# Designing a minibinder against PTS glucose transporter subunit IIA

The target is PTS glucose transporter subunit IIA from Bacillota, or possibly one domain of it.

Target sequence: MKLLRRKKNSNPSSNIYIVSPCDGEVLPLQESRDPMFRDEILGKGCFVYPKDDYIYAPVNGIVEAVFPTMHAIGIRSQSGLQLLLHFGINTVQLNGLYMKTHVEKGDVITEGMLIAELNVAAIKRAGYDPDVYVIVLESENEIVTVFEREVYHGEALMEIREHTERMQIE

Starting binder: PPKKVEDFSPETQAAVKKLARKIVKVLGDDNDDDDFIDRIVYLALEYAIIPGLPFIGLFIKDMYEAVKAQ

A model of the two together, with the target as the first chain:
């Protein structure tokens, strides 16, 4: 039995899921060429090597930040997670070229809503990696990534397991 | 809310400076010159004014790369 789709919470413990923001190949952070991601300095997570140009909301929540250079989006999930979507490595240097966002700070987003577009081909031609990083900021929770290599947007990417009793107090 | 870098508390600025030294070292650069680190910290805090401090690690990385490229 599998879980190719995000499953509704069916037990007393809270199961928090993050879905893939794009179609592509899922890789663990330790395979990243960037030591800040590889060493998990920003947080735990994974990245997706994208198959197309479209980026969708990985959770229900609110946009906390859209970076001026369009290379990253900060999100606070409805469950209280702080997420960073980071497009590529060193892509701040593109200064907004080849990346477009459809949201701004304060916007309410729902899982599967289109929130950004990357011109993957142009990013690669400019000499940059187009990998889409999904990072959970400052989390003590255990994270379990999808065991499948290929993912479609909206499919479960990571499951967050709460490890302490009160880390998400309202 | 802070409107300029100087509005961040001295405690916050010191913590960000400590993080900046860690990030620079992780990125493989042994440069711990105070002027170099202070420039990165100032730029990172300036960028953090609007989005907020939770993203400061990314701002430090981005500013390091921008300063290094000069």
């Amino acid at each position: 039995m599998k879980l190719l789709r995000r499953k509704k919470n069916s037990n007393p413990s809270s199961n928090i899921y993050i879905v893939s923001p794009c179609d592509g190949e899922v890789l663990p952070l330790q395979e990243s060429r960037d030591p800040m991601f590889r060493d998990e300095i920003l947080g735990k997570g994974c990245f997706v090597y994208p198959k197309d140009d479209y980026i969708y909301a990985p959770v229900n929540g609110i946009v906390e930040a859209v970076f001026p250079t369009m290379h990253a989006i900060g999100i606070r999930s409805q469950s209280g997670l702080q997420l960073l979507l980071h497009f590529g490595i060193n892509t701040v240097q593109l200064n907004g070229l080849y990346m477009k966002t459809h949201v701004e700070k304060g916007d309410v987003i729902t899982e599967g809503m289109l929130i950004a577009e990357l011109n993957v081909a142009a990013i690669k031609r400019a000499g940059y990696d187009p990998d889409v990083y999904v990072i959970v900021l400052e989390s003590e929770n255990e994270i379990v990534t999808v065991f499948e290599r290929e993912v479609y947007h909206g499919e479960a990417l990571m499951e967050i397991r709460e490890h302490t009793e009160r880390m998400q107090i309202e | 809310p802070p409107k300029k870098v100087e509005d961040f508390s001295p405690e916050t600025q010191a913590a960000v400076k400590k993080l900046a030294r860690k990030i620079v070292k992780v990125l493989g650069d042994d440069n711990d010159d105070d002027d170099f680190i202070d420039r990165i910290v100032y730029l990172a805090l300036e960028y953090a004014i609007i989005p907020g401090l939770p993203f400061i690690g990314l701002f430090i990385k981005d500013m390091y790369e921008a300063v290094k490229a000069q």

Every structure here, and every verdict on whether an edit strengthens, weakens or preserves binding, is computed rather than measured.

## 1. What does K61N do in the binder's third helix?

K61N brings a large predicted loss, so the starting design remains the current lead. The binder's Lys61 forms a salt bridge with target Asp34, lies against Met36 and hydrogen-bonds to Asn90. Asparagine is shorter and uncharged, so it probably cannot do the same work, though this design yields no reliable bound structure to check.

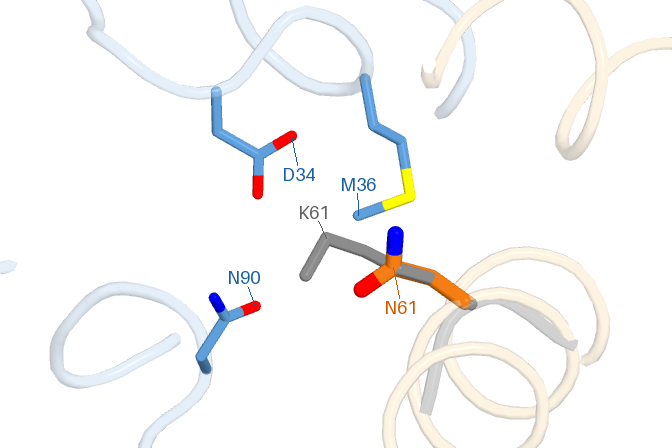
K61N, with the old side chain in gray, the new one in orange and target Asp34, Met36 and Asn90 in blue. Dashes in these pictures mark polar contacts in a single prediction; only those that persist from model to model count as bonds in the text.

## 2. How does K22Y fare in the first helix?

K22Y ranks about level with the current lead and is not kept. Tyrosine rests against target Ile41, which lysine only grazes. Shifts elsewhere may offset this: binder Ile23 leaves Ile41, and binder Lys61 loses its hydrogen bond to target Asn90.

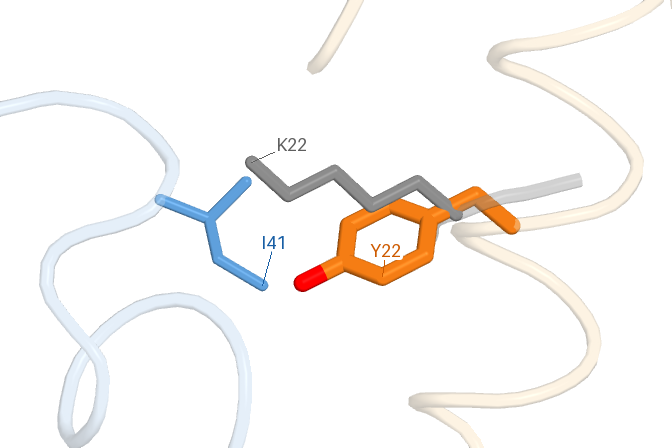
K22Y beside target Ile41.

## 3. What if E65N removes a charge from the third helix?

E65N is predicted to be harmless but no help, and Glu65 stays. Glutamate brushes target Asn90 and Gln93, while asparagine brushes only Asn90. Neither engages the target firmly, which may explain the tie.

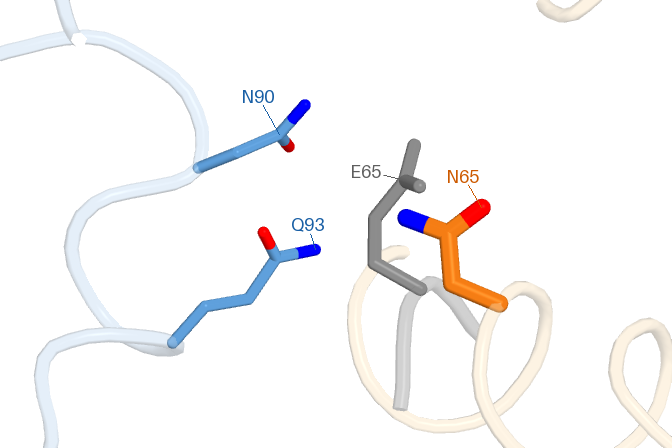
E65N with target Asn90 and Gln93.

## 4. What comes of F55Y in the loop before the third helix?

F55Y leaves predicted affinity about the same and is not adopted. The binder's Phe55 sits among target Glu64, Ala65, Phe67, Gly74 and Leu137. Tyrosine keeps most of that setting, giving up Ala65 and adding a hydrogen bond to Glu64. The site appears to accept the hydroxyl without rewarding it.

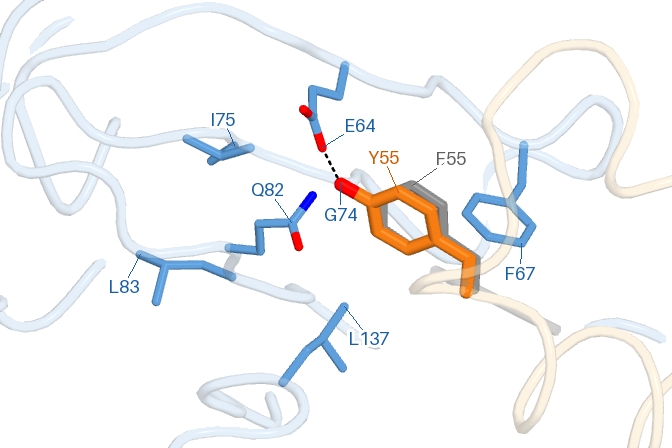
F55Y among target Glu64, Phe67, Gly74, Ile75, Gln82, Leu83 and Leu137.

## 5. How does F55V compare at the same position?

F55V ranks far lower than the current lead. No dependable complex is predicted, so valine's contacts are unknown. It is hydrophobic, but probably cannot cover the surface that the ring spans around target Phe67, Gly74 and Leu137.

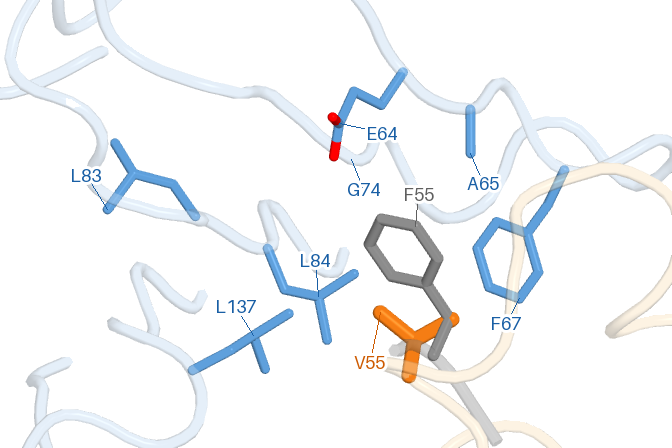
F55V among target Glu64, Ala65, Phe67, Gly74, Leu83, Leu84 and Leu137.

## 6. And what about F55I?

F55I comes out far behind in the prediction, so Phe55 stays. Isoleucine is a carbon larger than valine, yet the binder again cannot be placed reliably. Since tyrosine is tolerated, the patch beside target Phe67 seems to need the reach and flat face of an aromatic ring.

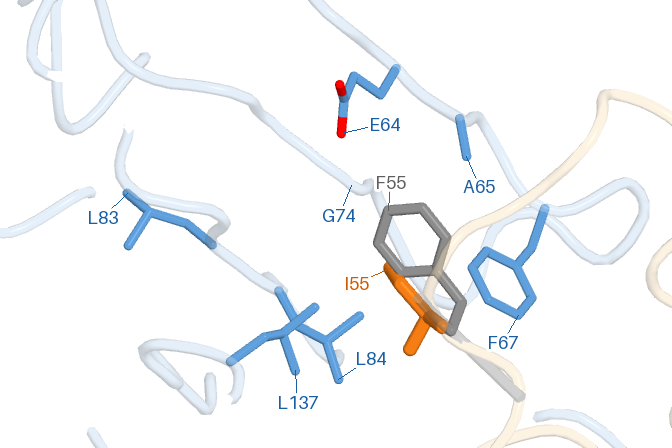
F55I with target Glu64, Ala65, Phe67, Gly74, Leu83, Leu84 and Leu137.

## 7. What happens with E65H in the third helix?

The prediction for E65H is essentially unchanged, and the current lead stands. Histidine only skims target Asn90, much as glutamate does. Binder Asp62 loses its hydrogen bond to target His71 and binder Lys22 settles against target Ile41, with no evident net effect.

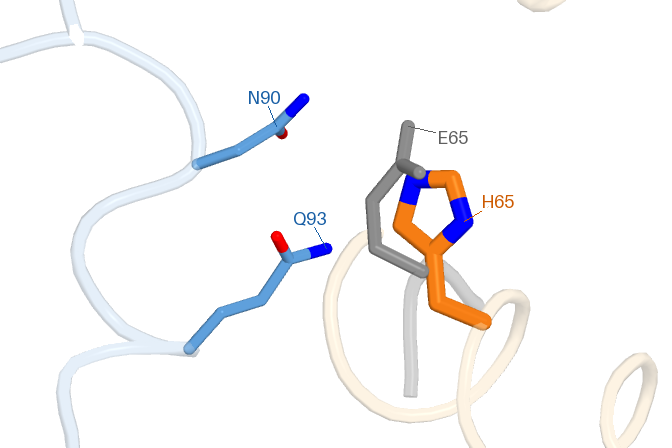
E65H near target Asn90 and Gln93.

## 8. How does the first helix take I23W?

I23W is predicted to be very harmful and is dropped. The binder's Ile23 nestles against target Met36 and Ile41, a hydrophobic surface suited to an aliphatic side chain. Tryptophan may be too bulky there, but there is no trustworthy bound model to confirm a clash.

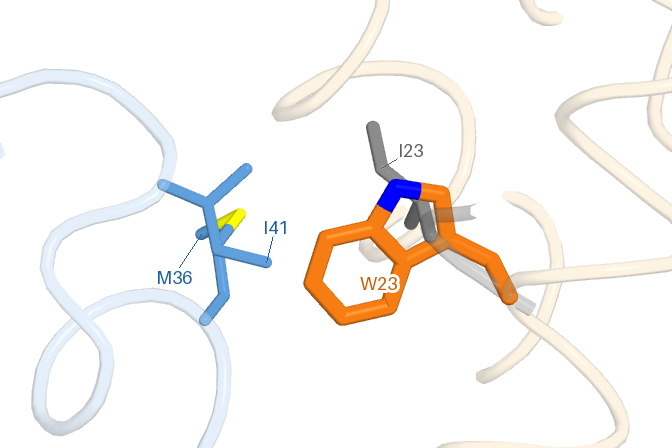
I23W beside target Met36 and Ile41.

## 9. What does F59I change in the third helix?

F59I gives a large predicted gain and becomes the current lead. Both side chains lean on target Phe67, so the contact changes lie elsewhere. Binder Tyr47 now meets target Phe67 and Pro68 and hydrogen-bonds to Thr69. Some first-helix contacts lapse, as does the backbone hydrogen bond between binder Ile50 and target Lys105. The smaller isoleucine may let the binder settle more favorably around Phe67.

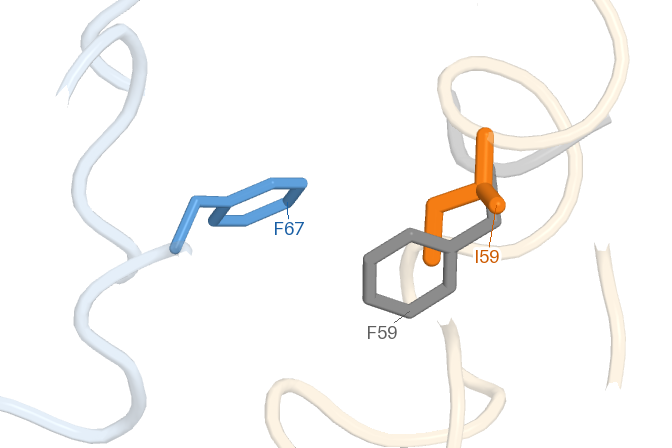
F59I next to target Phe67.

## 10. How does I50F play out in the second helix?

Predicted affinity is lower with I50F, so Ile50 stays. In the current lead, this isoleucine rests on target Pro68. Phenylalanine gives up that contact and only grazes target Lys105, suggesting that the larger ring finds no comparable seat.

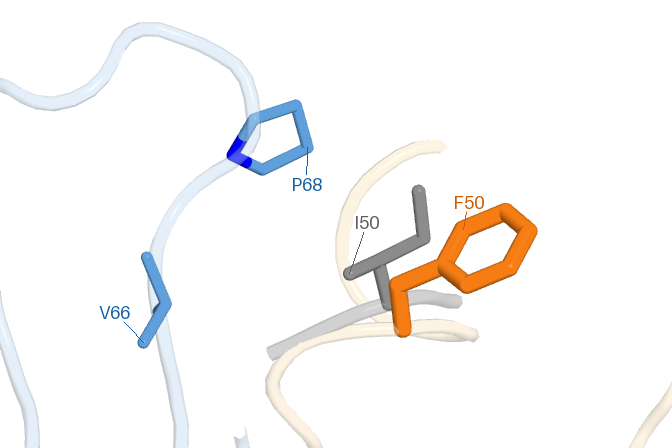
I50F with target Val66 and Pro68.

## 11. What if D62E lengthens an acid in the third helix?

D62E comes out even in the prediction and is not carried forward. The binder's Asp62 hydrogen-bonds to target His71 and touches Val92. Glutamate keeps both and adds a hydrogen bond to target His86, but binder Val26 and Leu27 lose their respective contacts with target Ile41 and Met36. The gains and losses may cancel.

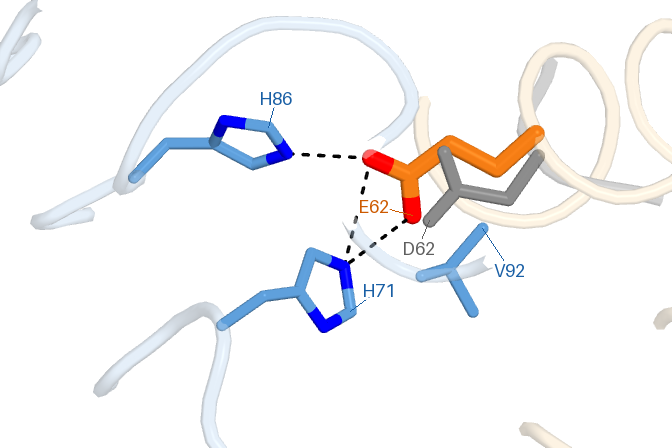
D62E with target His71, His86 and Val92.

## 12. What is the effect of P51L in the second helix?

P51L ranks higher and joins F59I in the current lead. Proline touches target Phe67, while leucine also reaches Pro68. The backbone hydrogen bond between binder Ile50 and target Lys105 returns, although binder Tyr47 loses its hold on Phe67 and Pro68. Proline restricts the backbone and lacks an amide hydrogen, so replacing it may matter as much as the added contact.

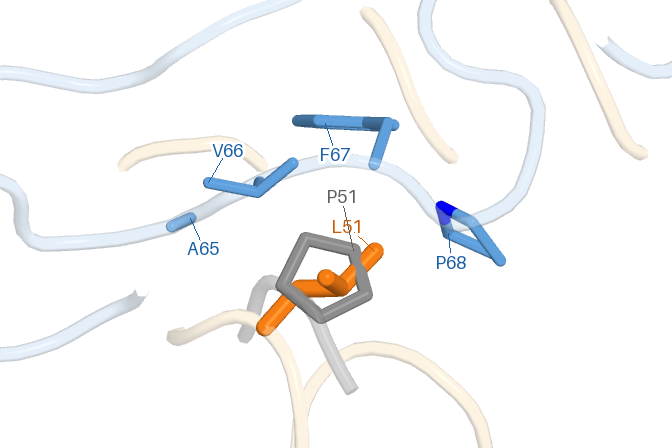
P51L beside target Ala65, Val66, Phe67 and Pro68.

## 13. What does D7N do in the binder's opening loop?

D7N is neutral in the prediction and is left out. Neither aspartate nor asparagine makes lasting contact with the target, so the charge here probably matters little to the interface.

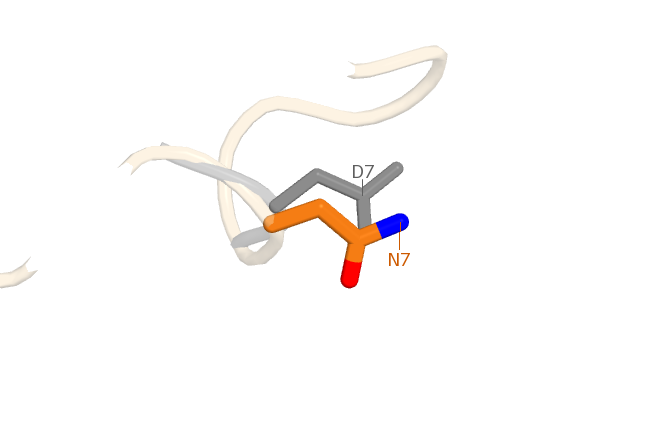
D7N, with no target residue close enough to be drawn.

## 14. Where does I59V leave the third helix?

I59V is a predicted loss, and the current lead keeps Ile59. Valine still touches target Phe67, so the contacts do not explain the drop. With phenylalanine also behind isoleucine, an intermediate size may fit best.

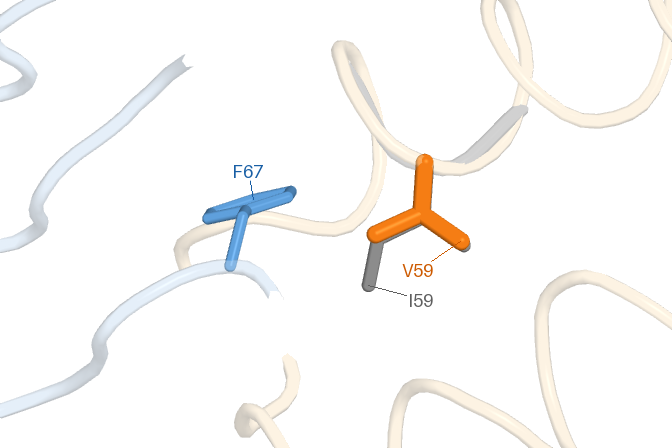
I59V next to target Phe67.

## 15. How does V26W fare in the first helix?

With V26W, predicted affinity is far lower, and Val26 stays. Tryptophan keeps valine's contacts with target Pro35 and Ile41 and adds a hydrogen bond to Asp39. However, binder Lys61 loses its hydrogen bond to target Asn90, and binder Glu65 comes close to the like-charged target Asp34. The bulky ring may shift the binder at a cost that its new contacts cannot repay.

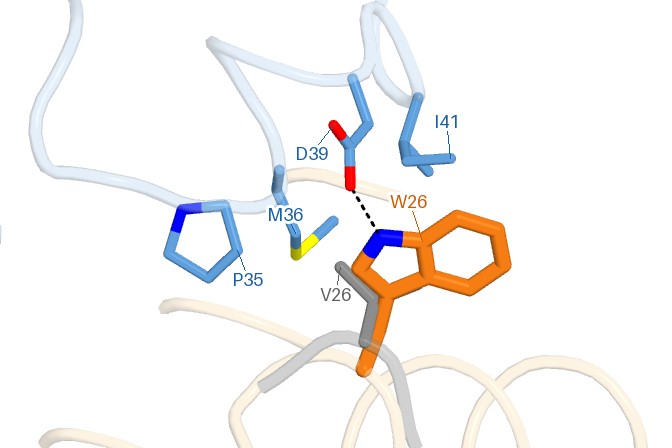
V26W among target Pro35, Met36, Asp39 and Ile41.

## 16. What follows from E65L in the third helix?

E65L comes out ahead in the prediction and enters the current lead. Leucine sits against target Asn90, which glutamate only brushes. Asparagine and histidine make no difference here in earlier designs, so removing the charge is probably not enough. Leucine's nonpolar surface or its preference for helices may supply the benefit.

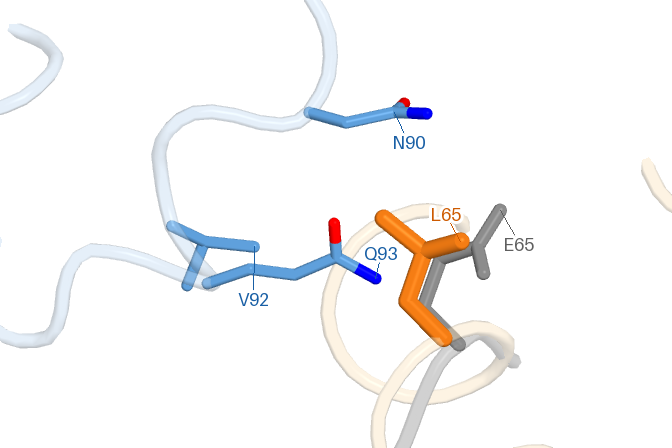
E65L with target Asn90, Val92 and Gln93.

## 17. What does L51V do in the second helix?

L51V ranks about the same, so Leu51 is retained. Valine holds target Phe67 but not Pro68, and binder Ile50 loses its backbone hydrogen bond to target Lys105. Binder Tyr47 returns to Phe67 and Pro68, perhaps compensating. The tie fits the idea that replacing proline matters more than leucine's reach.

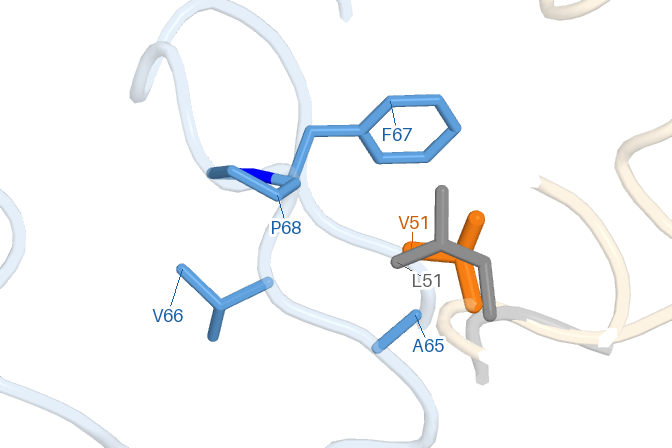
L51V beside target Ala65, Val66, Phe67 and Pro68.

## What this target wants from a binder

The best design of the series carries F59I, P51L and E65L. It ranks far higher than the start, and its interface is predicted with confidence.

Final binder: PPKKVEDFSPETQAAVKKLARKIVKVLGDDNDDDDFIDRIVYLALEYAIILGLPFIGLIIKDMYLAVKAQ

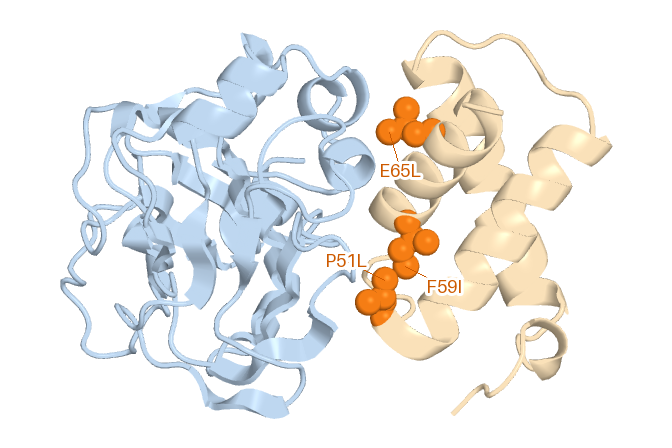
The whole final complex, with the target in pale blue, the binder in pale orange and the side chains that differ from the start as orange spheres.

The predictions favor a hydrophobic cluster around target Phe67, built from binder positions 51, 55, 58 and 59. Position 55 does best with an aromatic ring, either phenylalanine or tyrosine. Position 59 prefers isoleucine to phenylalanine or valine, and position 51 prefers leucine to proline, with valine doing about as well as leucine. Binder Leu58 also touches target Leu84 and His86, but is never varied.

Around this cluster, the predictions favor keeping binder Lys61, whose length and positive charge suit target Asp34 and Asn90. Either acid serves at binder position 62, opposite target His71, and leucine is the best residue tried at 65. On the binder's first helix, the aliphatic Ile23, Val26 and Leu27 cover the target's Pro35 and Ile41.

The predictions argue against tryptophan at binder position 23 or 26, phenylalanine at 50, valine or isoleucine at 55, and asparagine at 61. They also caution against judging an edit by an added hydrogen bond: F55Y, D62E and V26W each gain one, and none ranks higher.